Interviewer: This site on a VOC domain-containing protein mixes oily side chains with charged ones that are costly to strip of water. How can a nanobody accommodate both?

The target sequence is: MKFICPLIVVDDIEASKKFYTKILGQEITMDFGANVTFAESFAIQSKSSWTGFVDKPASDIRYQGNDAELYFEEEEFDVFVERLKTYEVKYVHPVIEHAWGQRVVRFYDPDMHIIEVGESMMNVCRRFHAEGMTVEEIVTRTMFPKEVVTMFLEEE

The starting nanobody is: QVQLVESGGGVVQAGGSLRLSCAASGSISHSIFLAWYRQAPGNVRRLVAAISSRRDKKNYEDSVRGRFTISRDNAENTVSLQMNSLKPEDTAIYYCNVIRIFSHYGRYSESWGQGTQVTVSS

Designer: All structures and binding effects here are computed, and none is measured. Numbering runs sequentially along each chain, without an antibody scheme. Each round is compared with the parent, the best design so far.

Interviewer: What do A50V and K57V do in CDR2?

Designer: Their predicted effect is neutral. Neither the start nor this greasier variant settles into a reliable position on the target, so there are no contacts to interpret. The parent stays.

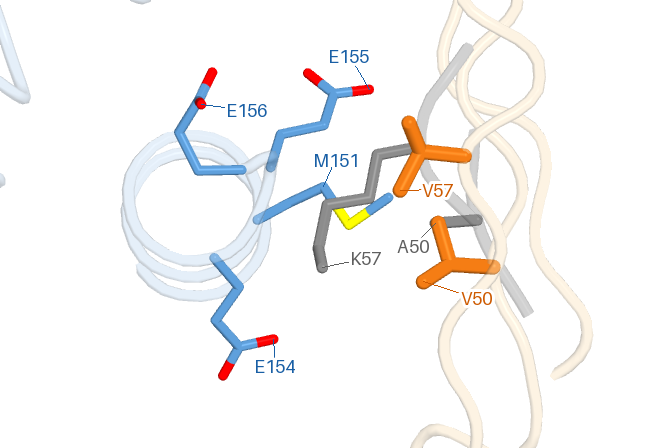
A50V and K57V with target Met151, Glu154, Glu155 and Glu156, showing old side chains in gray, new in orange and target residues in blue. Only one of the repeated predictions is pictured each time, with dashes for its possible hydrogen bonds; the description keeps to bonds found in a majority of the models.

Interviewer: And Y105I with Y108W, in CDR3?

Designer: They are predicted to boost binding greatly, and both are kept. A defined interface appears: Trp108 lies against target Phe144 and Pro145 and hydrogen-bonds to the Met143 backbone, while Ile105 grazes target Trp100. The broad indole ring plausibly anchors the loop, though the pair shares the credit.

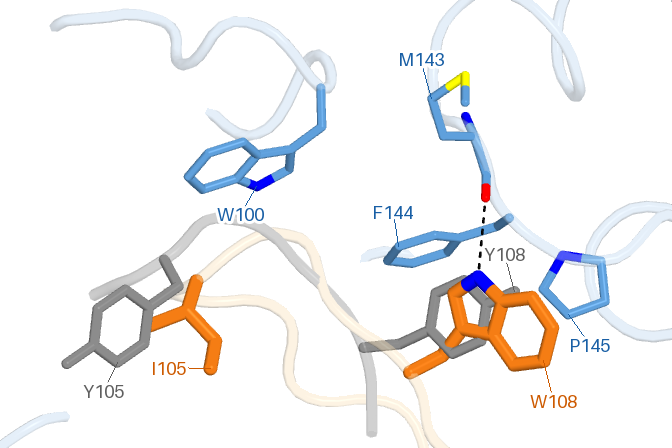
Y105I and Y108W with target Trp100, Met143, Phe144 and Pro145.

Interviewer: What about R54H in CDR2 with I101T in CDR3?

Designer: The predicted effect is negative. His54 still meets target Met122 and avoids arginine's like-charge approach to target Arg126. But Ile101 packed against target Phe144, Val148 and Phe152, whereas the smaller, polar threonine only brushes Met121 and Phe144. Lost packing may outweigh the charge relief.

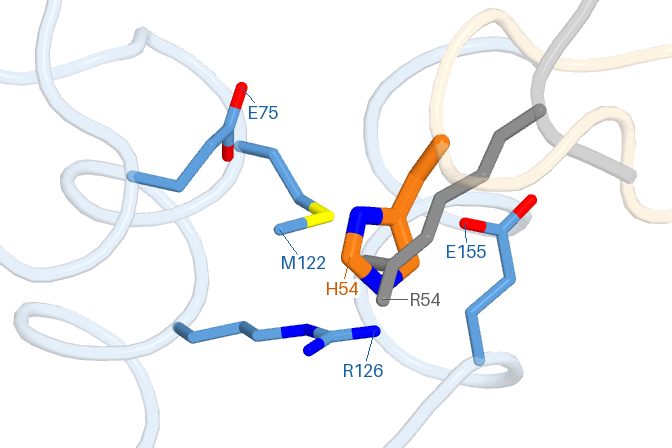
R54H with target Met122 and Arg126.

Interviewer: Suppose R54E comes with G106Y in CDR3?

Designer: That is predicted to be very harmful, leaving no dependable binding arrangement. Glutamate could in principle attract target Arg126, but tyrosine may not fit where Gly106 skimmed target Trp100 and Phe144. Either substitution could be responsible.

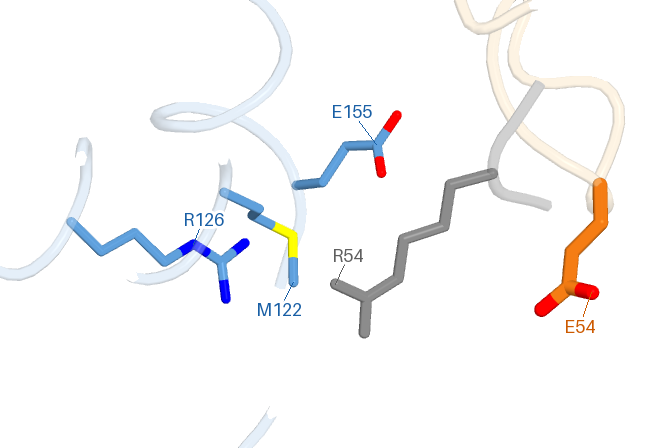
R54E laid onto the parent's pose, with target Met122, Arg126 and Glu155.

Interviewer: How do I101Y and R107P fare in CDR3?

Designer: They are predicted to diminish binding sharply, and the interface again becomes uncertain. Tyrosine may suit isoleucine's nonpolar patch poorly. Arg107 hardly touched target Phe144, but proline could distort the loop.

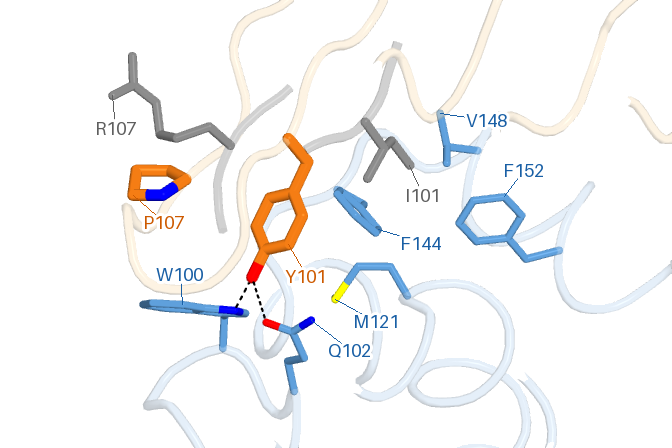
I101Y and R107P with target Phe144, Val148 and Phe152.

Interviewer: And F33L in CDR1 with R107A?

Designer: The pair is predicted to be harmless, without improving on the parent. Phe33 rested against target Glu147, while leucine meets Met151. Alanine grazes target Phe144 just as arginine did, suggesting that the long side chain adds little. Neither is kept.

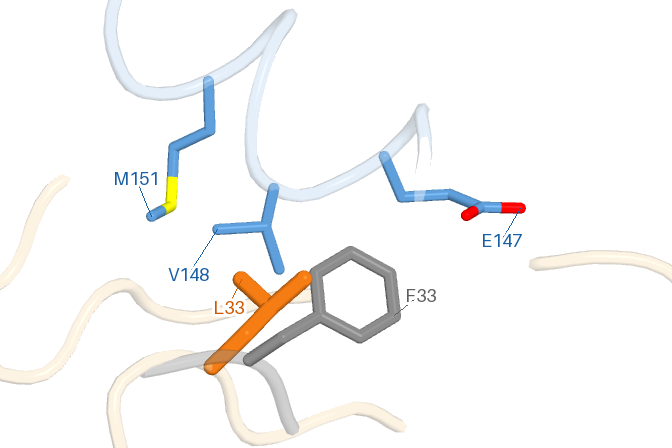
F33L with target Glu147, Val148 and Met151.

Interviewer: What does I101D do alone?

Designer: It is predicted to be harmful. Packing against target Phe144, Val148 and Phe152 gives way to a negative charge near target Glu73, and hydrogen bonds rearrange elsewhere. Trading oily contact for repulsion probably explains the decline.

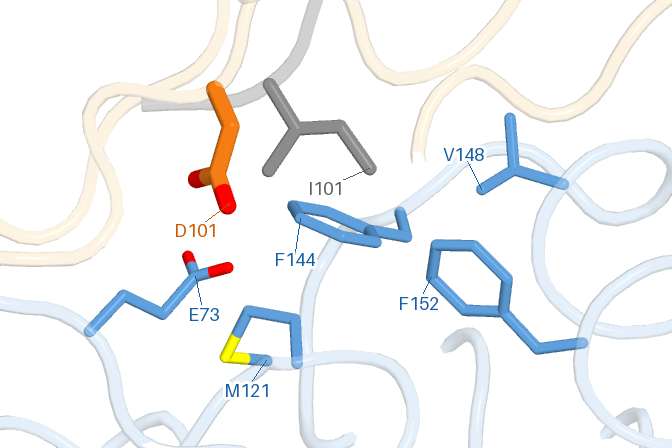
I101D with target Glu73, Phe144, Val148 and Phe152.

Interviewer: What about S52Y in CDR2 and S103F in CDR3?

Designer: Together they are predicted to diminish binding. The rings add packing, Tyr52 against target Phe152 and Phe103 against target Tyr71 and Glu73. However, Ser52's hydrogen bond to target Glu155 disappears, as do Ser103's to Glu73 and Trp100. Binder Ile101 also loses target Phe152, so the bulk may displace existing contacts.

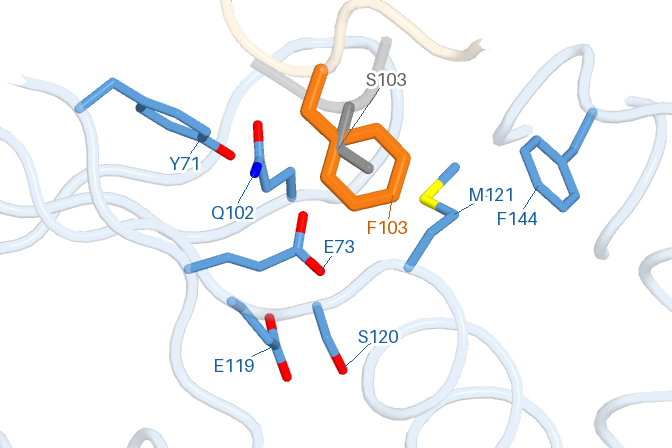
S103F with target Tyr71, Glu73 and Met121.

Interviewer: And I101F with H104W, both in CDR3?

Designer: Their predicted effect is negative. Tryptophan meets target Tyr71 as histidine did. Phe101 contacts target Met121 and Phe144 but gives up Val148 and Phe152, hinting that shape matters alongside oiliness.

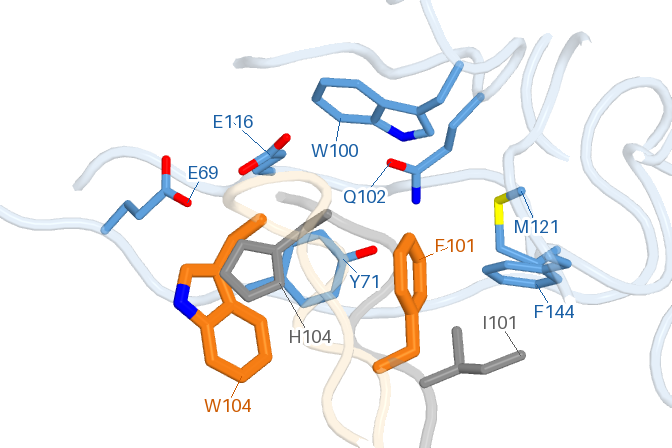
I101F and H104W with target Tyr71, Met121 and Phe144.

Interviewer: What happens with S103R and R107A?

Designer: The predicted effect is strongly negative, and no convincing complex emerges. Since R107A was tolerated alongside F33L, suspicion falls on Arg103. Despite target Glu73's opposite charge, it may be too long for serine's place beside target Met121.

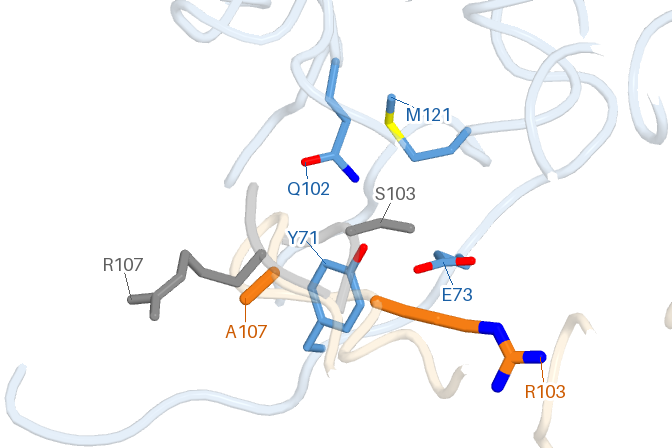
S103R and R107A laid onto the parent's pose, with target Tyr71, Glu73 and Met121.

Interviewer: How about I105M and W108M?

Designer: These are predicted to be harmful. Position 105 still only grazes target Trp100. Met108 retains target Pro145 but loses Phe144 and the Met143 hydrogen bond, probably because it lacks tryptophan's flat face and ring NH.

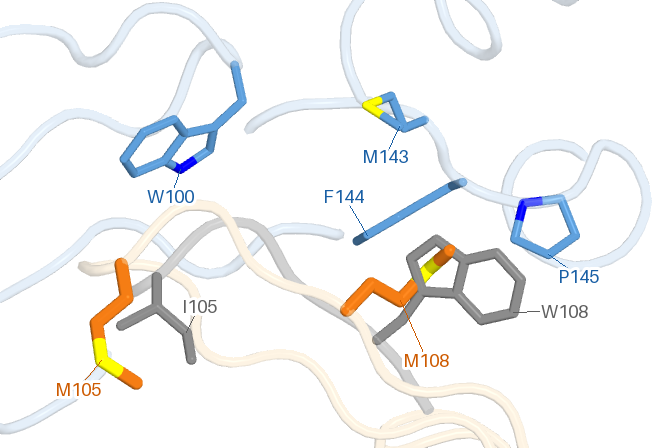
I105M and W108M with target Trp100, Met143, Phe144 and Pro145.

Interviewer: And K57V with S103P?

Designer: The predicted effect is positive, making this the parent. Pro103 gives up serine's hydrogen bond to target Glu73 but keeps the backbone bond to Trp100 and packing against Met121. Binder Ile101 gains target Met121, although Trp108 loses Phe144. Position 57 shifts its faint contact from target Glu154 to Glu155. Proline may steady the loop, but neither substitution is isolated.

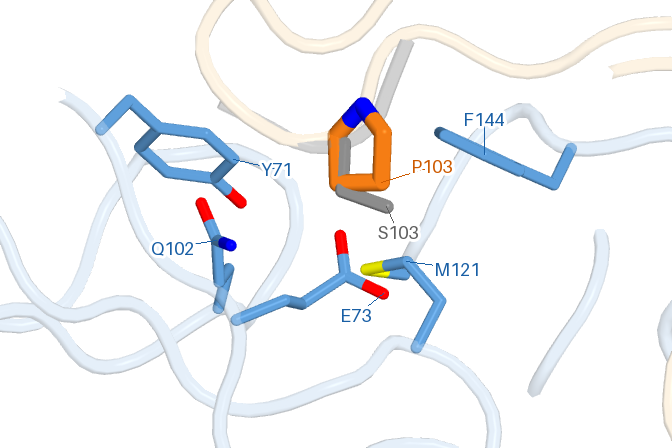
S103P with target Tyr71, Glu73 and Met121.

Interviewer: What does G106P do?

Designer: It is predicted to diminish binding greatly. Proline packs against target Trp100 and Met143, where glycine made only light contacts. Yet binder Pro103 loses its backbone hydrogen bond, and binder Ile99 and Ile101 lose target Val148 and Phe152, respectively. The loop may need glycine's small size or flexibility.

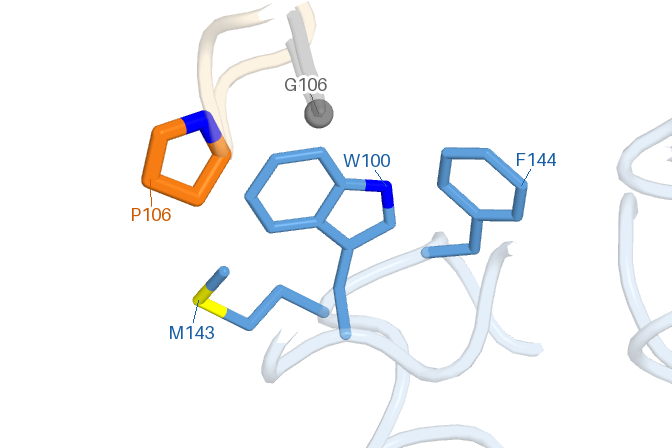
G106P with target Trp100, Met143 and Phe144.

Interviewer: And S31I, in CDR1?

Designer: It is predicted to be helpful and is kept. Neither residue touches the target consistently, so direct contacts don't explain the gain. Elsewhere, binder Phe33 gains target Val148, and binder Arg55 meets target Met122 while nearing the like-charged Arg126. Binder Ser52 loses its hydrogen bond. The benefit may be indirect.

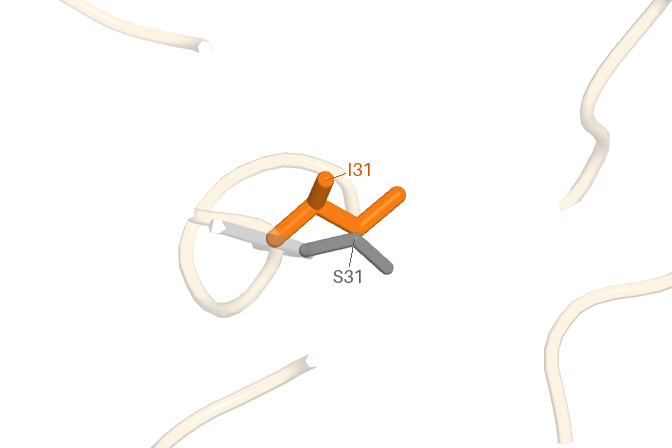
S31I, with no target residue close enough to draw.

Interviewer: What about A50F in CDR2 together with I101D?

Designer: The predicted effect is strongly negative, so the parent stays. Phe50 rests against target Met151, which alanine only brushes. Asp101 keeps target Phe144 but loses isoleucine's packing against Met121 and Phe152, and again puts a negative charge near target Glu73. Elsewhere, binder Ile32 and Ile99 lose packing, and binder Arg55 loses a hydrogen bond to target Glu154 as binder Asn59 gains one. Aspartate probably contributes to the decline, given its earlier result alone, and the added ring may compound it.

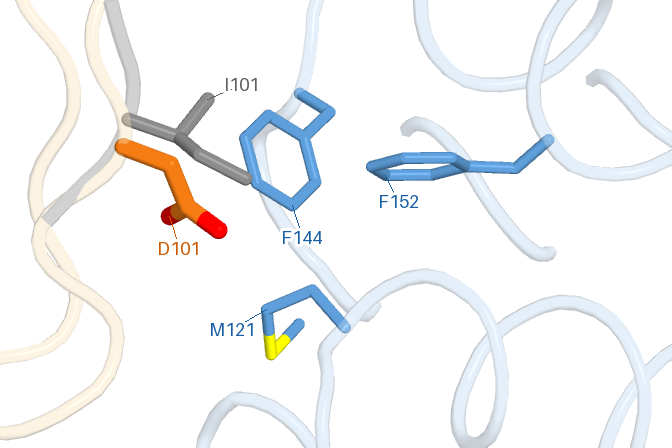
I101D with target Met121, Phe144 and Phe152.

Interviewer: Which design comes out best overall?

Designer: The one carrying S31I, K57V, S103P, Y105I and Y108W, which together are predicted to boost binding greatly over the start, with a confidently modelled interface.

Its sequence is: QVQLVESGGGVVQAGGSLRLSCAASGSISHIIFLAWYRQAPGNVRRLVAAISSRRDVKNYEDSVRGRFTISRDNAENTVSLQMNSLKPEDTAIYYCNVIRIFPHIGRWSESWGQGTQVTVSS

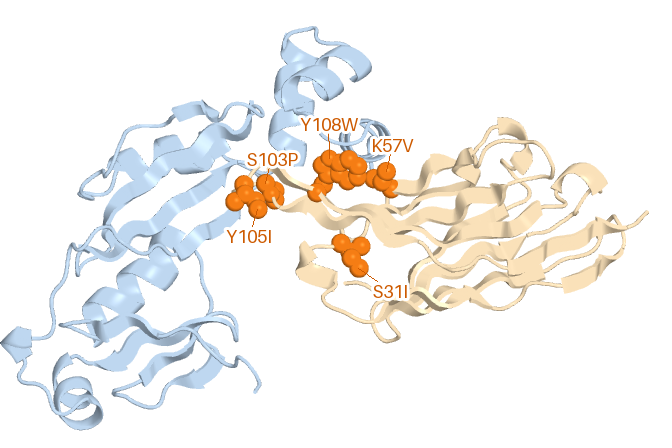
The final complex, with the target pale blue, the binder pale orange and side chains that differ from the start as orange spheres.

Interviewer: So what does this target want from a binder?

Designer: The predictions favor well-fitted nonpolar packing, supported by hydrogen bonds to the target's backbone. In CDR3, that means tryptophan at 108 for target Met143, Phe144 and Pro145, and isoleucine at 101 for target Met121, Phe144 and Phe152. They also favor a compact residue such as proline at 103, and glycine at 106.

Around this core, binder Ile32, Phe33 and Ile99 cover target Val148, binder His104 meets target Tyr71, and binder Arg55 bonds to the target backbone at Met151 and Glu154. Isoleucine at 31 seems to help indirectly.

The predictions discourage polar, charged or aromatic residues at 101, bulk at 103, and replacing Gly106 or Trp108, though much of that evidence comes from paired substitutions. Extra local contact appears to be a poor trade when it disturbs the rest of the loop.